Sequence preferences of a minibinder against a phage tail protein

A lone arginine stood out in the binding site, the only positive charge on a largely hydrophobic surface formed by two helical stretches and their adjoining loops. The target was a tail protein from an unclassified member of the Caudoviricetes, possibly a single domain of it, and the binder was a helical protein of 92 residues. Every structure and effect described here was computed, and none was measured.

Target sequence: MKPVPLPTPIKRTPGPEGEDRDVKEVTFREPKGGDLRGFETIAILRMDYNAHRTLIPRICPQVTANDIDAMDPKTLLALQTEVVGFFVE

Starting binder sequence: SEALLERVVRTMGDPREALRFINALARAKLEAAARALALARRRFPELSDELARVLARVAVESGESDRLARIARESGDRELERVVREVRREAS

This is the structural model for those sequences.
Amino acid sequence: MKPVPLPTPIKRTPGPEGEDRDVKEVTFREPKGGDLRGFETIAILRMDYNAHRTLIPRICPQVTANDIDAMDPKTLLALQTEVVGFFVE
Amino acid sequence: SEALLERVVRTMGDPREALRFINALARAKLEAAARALALARRRFPELSDELARVLARVAVESGESDRLARIARESGDRELERVVREVRREAS
């Protein structure tokens, strides 16, 4: 479960003392069968936005669906790439 | 896994999907991307060079171009070997 650096950090409200809380890297856990409900596996490989938007927060709690919706394409691709890797050899 | 890659490529309706797919797969698993390249090339022969270049650029950017060159040699993909050399030169 190797950290995945984000090309563009996800912005977060700073901490009480001005601490930088932006998310600069994330860690995915391996998907399990229950994580795959609600979409077809082929949709992941076809880069379907809704499939990735559904799966990513289930296996990467650092990232919300709202974060995905606001993400630049390069950063989103980095997350989608990690997800795809679980489904190919 | 080969059957799944073939199904993905066969069901694509847009050549841009193939380019995005090769890009993502190359970043995830280089060997799978090379297999998918062979499939995508047959489906969209007009994009053969562009698909190979996407794969090669990802490999160069990630420091994996030697591995990609080896994969191309072992599979007999002379066009991919040539494209890897070209992309390496362009990046230097």
């Amino acid at each position: 479960m190797k950290p995945v650096p984000l090309p563009t950090p996800i912005k977060r409200t700073p901490g009480p003392e001005g601490e930088d809380r932006d998310v600069k890297e994330v860690t995915f856990r391996e998907p399990k069968g229950g994580d795959l409900r609600g979409f077809e596996t082929i949709a992941i490989l076809r880069m379907d936005y809704n499939a990735h938007r559904t799966l990513i927060p289930r296996i990467c709690p650092q990232v919300t669906a709202n974060d995905i919706d606001a993400m630049d394409p390069k950063t989103l691709l980095a997350l989608q790439t990690e997800v795809v890797g679980f489904f190919v050899e | 896994s080969e059957a799944l890659l073939e199904r993905v490529v066969r069901t694509m309706g847009d050549p841009r999907e193939a380019l995005r797919f090769i890009n993502a797969l190359a970043r995830a698993k280089l060997e799978a991307a090379a297999r998918a390249l062979a499939l995508a090339r047959r489906r969209f022969p007009e994009l053969s060079d562009e698909l190979a270049r996407v794969l090669a650029r990802v490999a160069v950017e990630s420091g994996e171009s030697d591995r990609l060159a080896r994969i191309a040699r072992e599979s007999g993909d002379r066009e991919l070997e040539r494209v890897v050399r070209e992309v390496r030169r362009e990046a230097s």

In the starting model, L4, R7, V8 and T11 on the binder's first helix lay along target residues I42, L45 and R46. On the second helix, E17 formed a salt bridge with target R46, while F21, A24, L25, R27 and A28 together covered target L45, M47, T81 and V88. Binder K29, in the following loop, and A32, on the third helix, sat around target V88. Each variant was built on and compared with the working design, meaning the best design found up to that point.

The first variant combined R27L/A32Y, at positions where the arginine had rested against target T81 and the alanine against target V88. It was predicted to diminish binding and was discarded. The binder could no longer be placed reliably on the target, so no new contacts could be read, and the loss could not be assigned to either mutation.

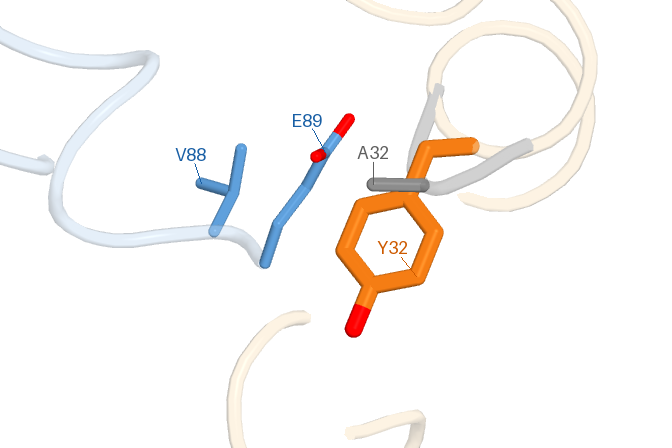
Binder mutation A32Y near target V88 and E89, with the old side chain in gray, the new one in orange and target residues in blue. Only one of the repeated predictions is pictured each time, with dashes for its possible hydrogen bonds; some don't hold up in repeat predictions, and the text doesn't count them.

E31R reversed the charge of a third-helix residue that had no persistent contact with the target. Predicted binding was essentially unchanged, and the starting sequence remained the working design. The arginine found no lasting partner either, which probably explained why its charge mattered so little here.

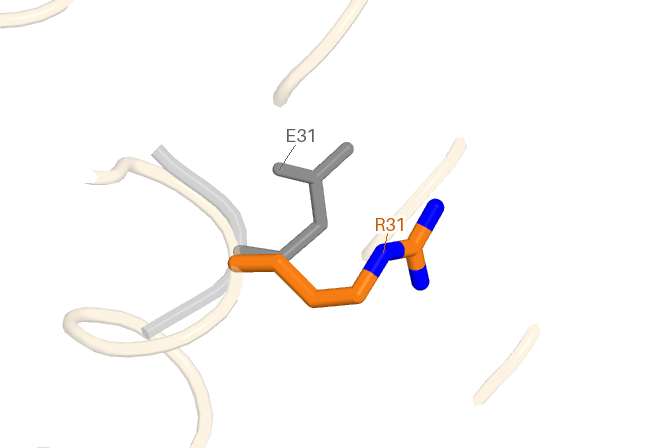
Binder mutation E31R, with no target residue near enough to be drawn.

In R7E/K29S, the replaced arginine had lain against target I42, and the lysine against target G85, V88 and E89. The pair left predicted binding about where it was and was not kept. E7 still met I42, suggesting that this contact used the hydrocarbon stem common to arginine and glutamate. S29 only grazed V88, while binder A28 gained contact with target V84. The neutral result could have concealed opposing effects of the two mutations.

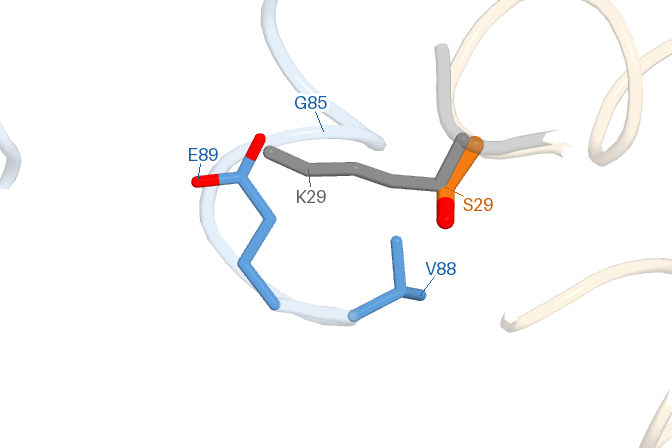
Binder mutation K29S beside target G85, V88 and E89.

A32M put a long, flexible side chain in place of the methyl group that touched target V88. It made no appreciable difference to predicted binding and was set aside. The methionine remained against V88. Elsewhere, binder M12 reached target R46 and binder R20 reached target M47 and L77, but R46 lost its salt bridge with E17 and its hydrogen bond to the T11 backbone. These gains and losses may have cancelled.

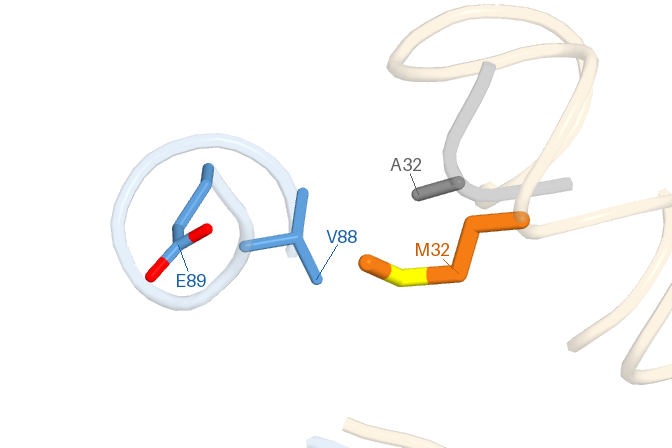
Binder mutation A32M beside target V88 and E89.

K29E changed only the loop lysine that lay across target G85, V88 and E89. The mutation was predicted to diminish binding, so the lysine stayed. No dependable model of the complex emerged. Repulsion between the new glutamate and target E89 was a plausible cause, as was the loss of the lysine's long reach.

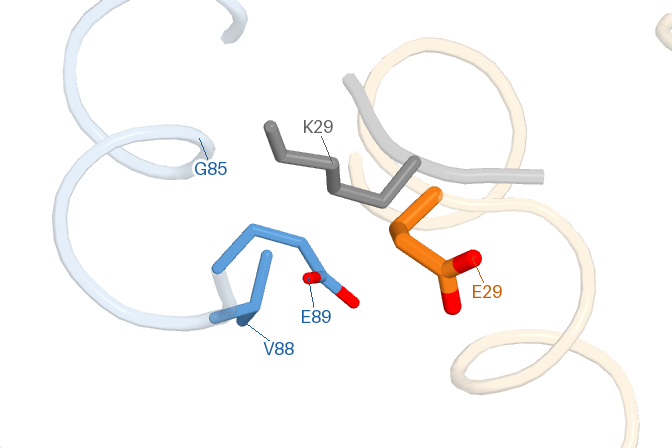
Binder mutation K29E with target G85, V88 and E89.

A24H introduced an imidazole ring on the second helix, where alanine had touched target M47. This variant was predicted to boost binding greatly and became the working design. H24 kept the contact with M47, and binder A28, one turn along the helix, now met target V84. The larger side chain probably filled space that alanine had left open beside the methionine, although the modest change in contacts did not fully explain so large a gain.

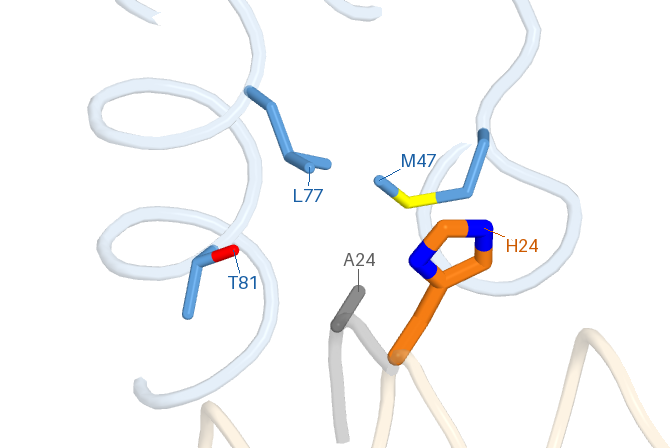
Binder mutation A24H among target M47, L77 and T81.

F21S/K29S placed serines where the phenylalanine had leaned on target L45 and the lysine had spanned target G85, V88 and E89. Together they were predicted to diminish binding, and neither was retained. S21 had no stable contact, S29 touched only E89, and binder L25 parted from target V88. A loss of hydrophobic cover over both L45 and V88 was the likely reason, though the share of each mutation was unknown.

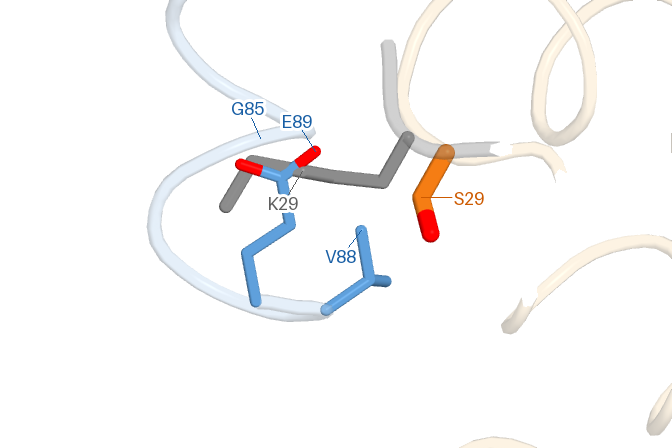
Binder mutation K29S, from the F21S/K29S variant, with target G85, V88 and E89.

T11S removed a methyl group from the first-helix threonine that was hydrogen bonded to target R46. Predicted binding held roughly steady, and the working design kept its threonine. Serine preserved the hydrogen bond, although binder R7 lost touch with target I42. The hydroxyl shared by the two residues therefore seemed more important than the methyl.

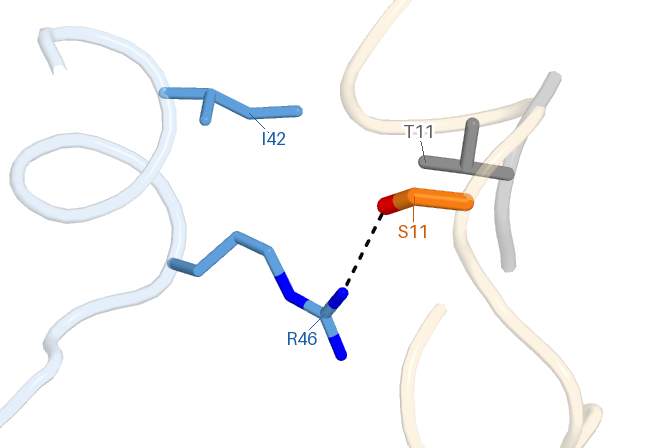
Binder mutation T11S near target I42 and R46.

R7E/H24V altered the arginine next to target I42 and the histidine next to target M47. The combination was predicted to boost binding, and both mutations were carried forward. E7 stayed against I42, while V24 touched target V84 as well as M47. Binder K29 no longer rested against target G85. A compact, branched hydrocarbon plausibly suited the space between methionine and valine better than a polar ring did, but a contribution from E7 could not be excluded.

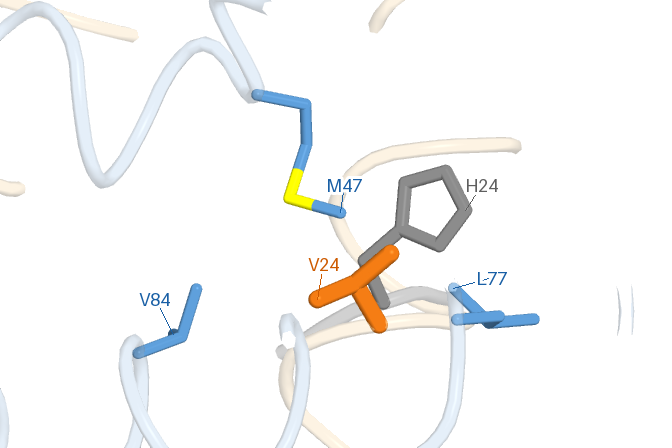
Binder mutation H24V among target M47, L77 and V84.

L4N/A32L replaced the first-helix leucine that covered target I42 and L45, along with the alanine facing target V88. It was predicted to diminish binding severely and was rejected. The model gave no trustworthy arrangement of the two proteins. A polar amide would be a poor partner for isoleucine and leucine, which made L4N a reasonable suspect, but the leucine at position 32 was not tested alone.

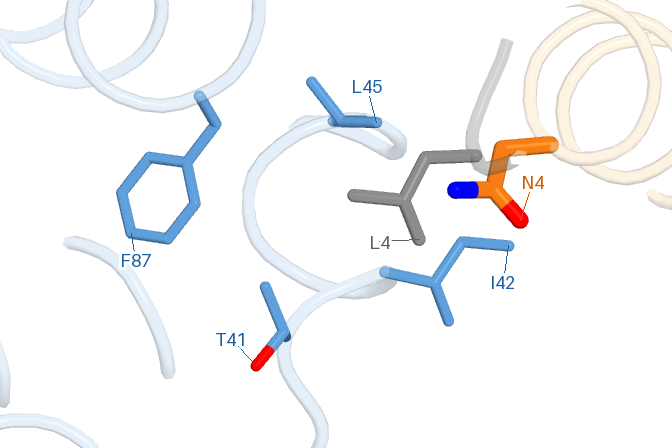
Binder mutation L4N near target T41, I42, L45 and F87.

In L25F/R35K, the second-helix leucine had sat against target V88, and the third-helix arginine had only brushed target E89. These mutations were predicted to diminish binding sharply and were dropped. F25 reached target L45, V84 and V88, but binder F21 lost its own contact with L45, and K35 had no regular partner. The new ring may have crowded F21 aside, so that a wider reach gave a poorer fit, although the change at position 35 could also have contributed.

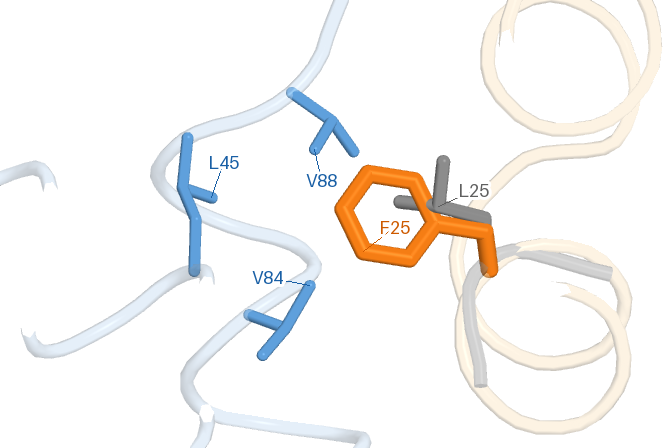
Binder mutation L25F with target L45, V84 and V88.

V24W/A32Y brought aromatic side chains to the position between target M47 and V84 and to the one beside target V88. The variant was predicted to diminish binding by a wide margin, leaving the working design as it was. Its placement on the target was too uncertain for contacts to be assigned. Tryptophan may have exceeded the room that accommodated histidine and valine, but A32Y had also been present in an earlier variant that could not be placed.

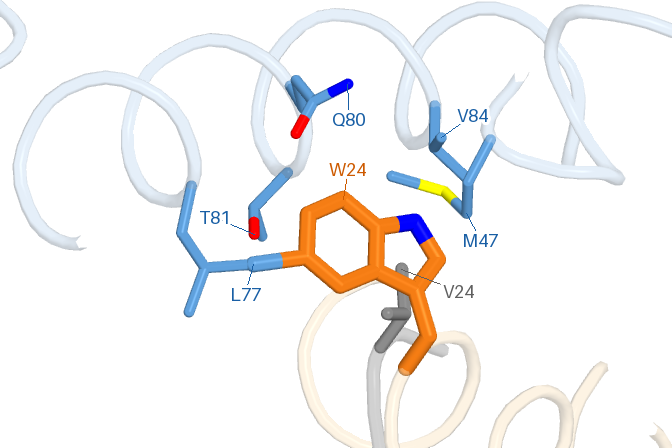
Binder mutation V24W among target M47, L77, Q80, T81 and V84.

T11A/V24A substituted alanine for the threonine bonded to target R46 and for the valine touching target M47 and V84. This pair was predicted to diminish binding greatly and was not adopted. No reliable complex was obtained. Alanine lacks the hydroxyl that threonine and serine had offered R46, and at position 24 it had already fared much worse than histidine, so both changes may have carried a cost.

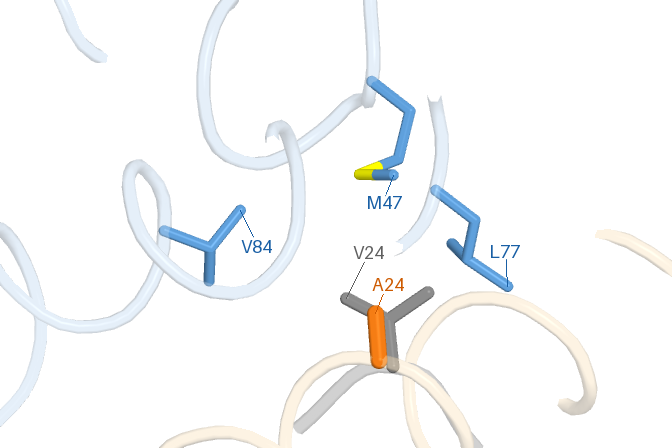
Binder mutation V24A with target M47, L77 and V84.

L4V/A32W shortened the leucine lying on target I42 and L45 and enlarged the alanine at target V88. The changes were predicted to diminish binding markedly, and both were discarded. V4 made only glancing contact with L45, while W32 remained on V88. Binder V24 gained contact with target T81, but K29 lost a hydrogen bond that it made to the backbone of target G85 in the working design. Valine was probably too short to replace leucine, and tryptophan may have disturbed the nearby loop, but the two effects could not be separated.

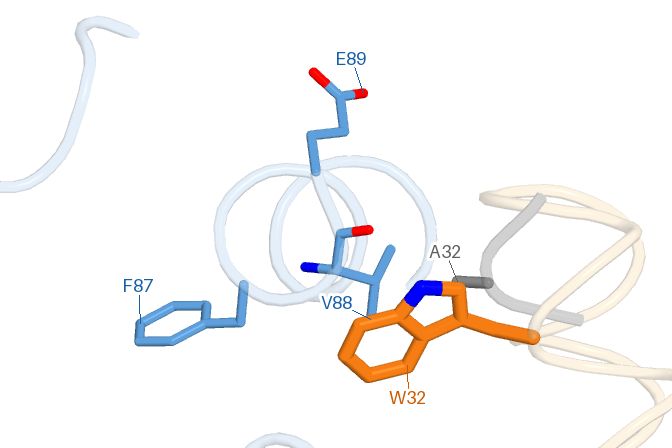
Binder mutation A32W beside target F87, V88 and E89.

E31R/L68A changed a glutamate that by now lightly touched target E89, together with a fifth-helix leucine that had no sustained target contact. The variant was predicted to boost binding and became the working design. R31 likewise only skimmed E89, and A68 stayed out of the interface, so the contacts did not explain the gain. A positive charge near E89 might have helped, but E31R alone had been neutral in the starting design, leaving L68A or the altered background as possible contributors.

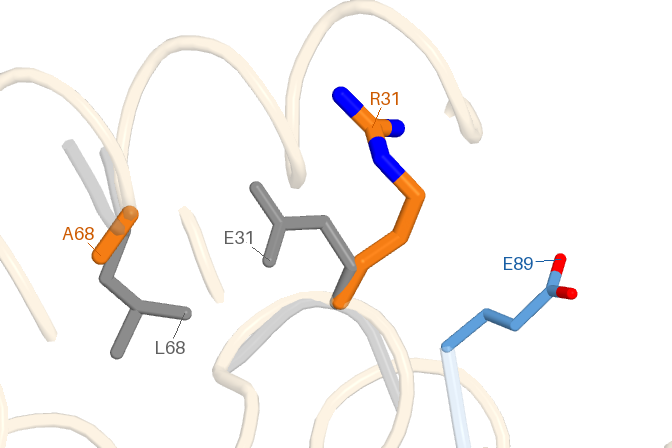
Binder mutations E31R and L68A, shown with target E89.

K29H replaced the lysine that was hydrogen bonded to the backbone of target G85 and lay against target V88 and E89. It was predicted to diminish binding strongly and was rejected. Histidine still touched V88 and E89 but did not bond to G85, and binder V8 lost contact with target R46. Lysine's long, flexible chain apparently delivered a hydrogen bond donor to a point that the shorter ring did not reach.

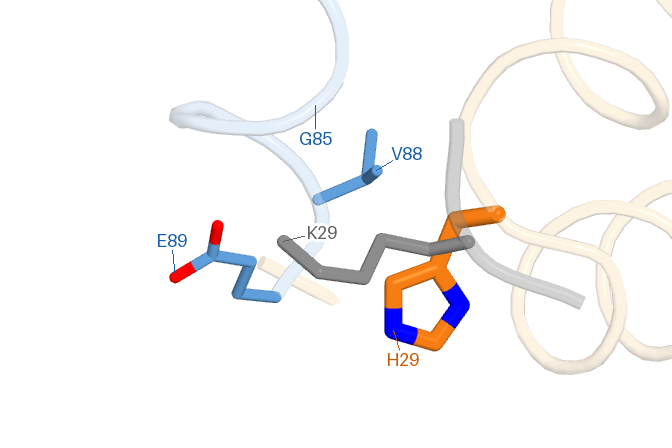
Binder mutation K29H beside target G85, V88 and E89.

L25A cut back the leucine that rested on target V88. On its own, this mutation was predicted to diminish binding severely, and the leucine was retained. A25 made no lasting contact with the target, and binder V8 again separated from target R46. The result suggested that covering V88 from this position was a major part of the interface and required more than a methyl group.

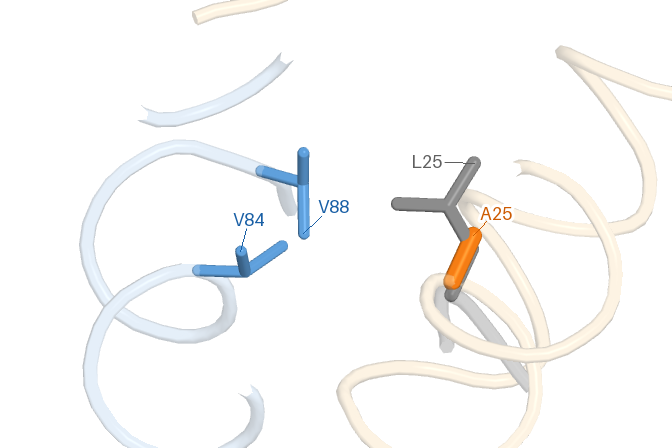
Binder mutation L25A near target V84 and V88.

K29S was then made singly, at the lysine that bonded to target G85 and contacted target V88 and E89. It was predicted to diminish binding and was not carried forward. Serine touched E89 and formed a hydrogen bond with it, and binder S1 gained a backbone hydrogen bond with target F87. These apparently did not compensate for the lysine's lost contacts with G85 and V88, or for the separation of binder V8 from target R46. The earlier neutrality of R7E/K29S may thus have reflected an offset by E7 or the different background.

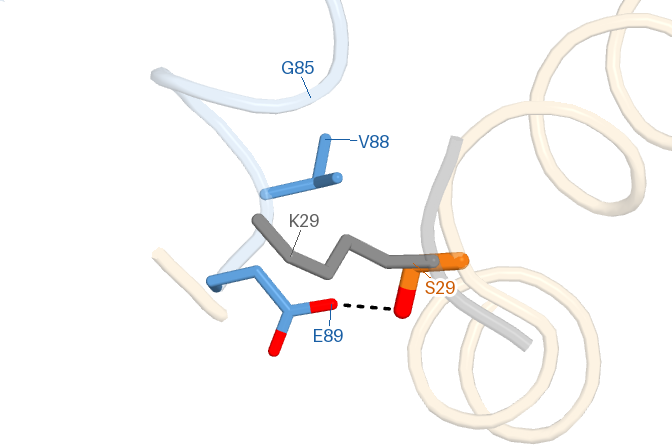
Binder mutation K29S, made alone, with target G85, V88 and E89.

The best design overall was the one produced by the E31R/L68A variant, which differed from the start by R7E/A24V/E31R/L68A. Together these mutations were predicted to boost binding greatly, and the interface was modelled with confidence.

Final binder sequence: SEALLEEVVRTMGDPREALRFINVLARAKLRAAARALALARRRFPELSDELARVLARVAVESGESDRAARIARESGDRELERVVREVRREAS

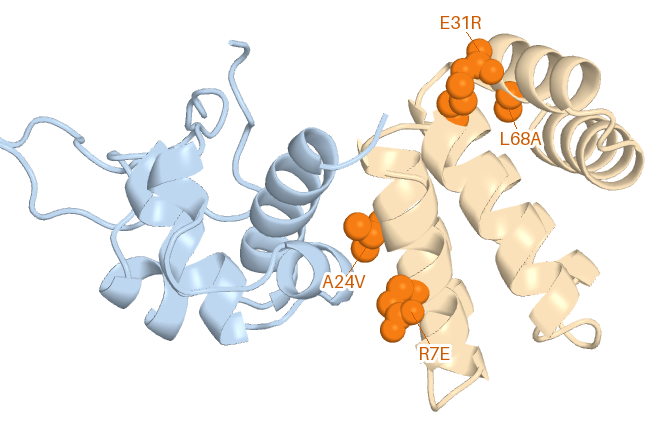
The whole final complex, with the target in pale blue, the binder in pale orange and the side chains that differ from the start as orange spheres.

Taken together, the predictions favored a closely fitted hydrophobic face with hydrogen bonds at its edges. Binder L4, V8 and F21 together covered target I42 and L45, while L25 and A32 covered target V88. Position 24 was best served by a medium-sized side chain, with valine touching target M47, T81 and V84 in the final model. At the edges, the predictions favored a hydroxyl at binder position 11 for target R46 and a lysine at position 29 for the backbone of target G85. Binder E7 lay against target I42, and R35 bonded to the backbone of target E89, although the separate value of each was not established, nor was that of R31 or A68 in the final design.

The changes most clearly disfavored were shortening binder L25 to alanine and replacing K29 with glutamate, histidine or serine. Less directly, because the evidence came from paired mutations, the predictions argued against shorter or polar residues at positions 4 and 21, loss of the hydroxyl at 11, tryptophan at 24 and phenylalanine at 25. Position 32 tolerated methionine, but no variant that enlarged its alanine was predicted to boost binding.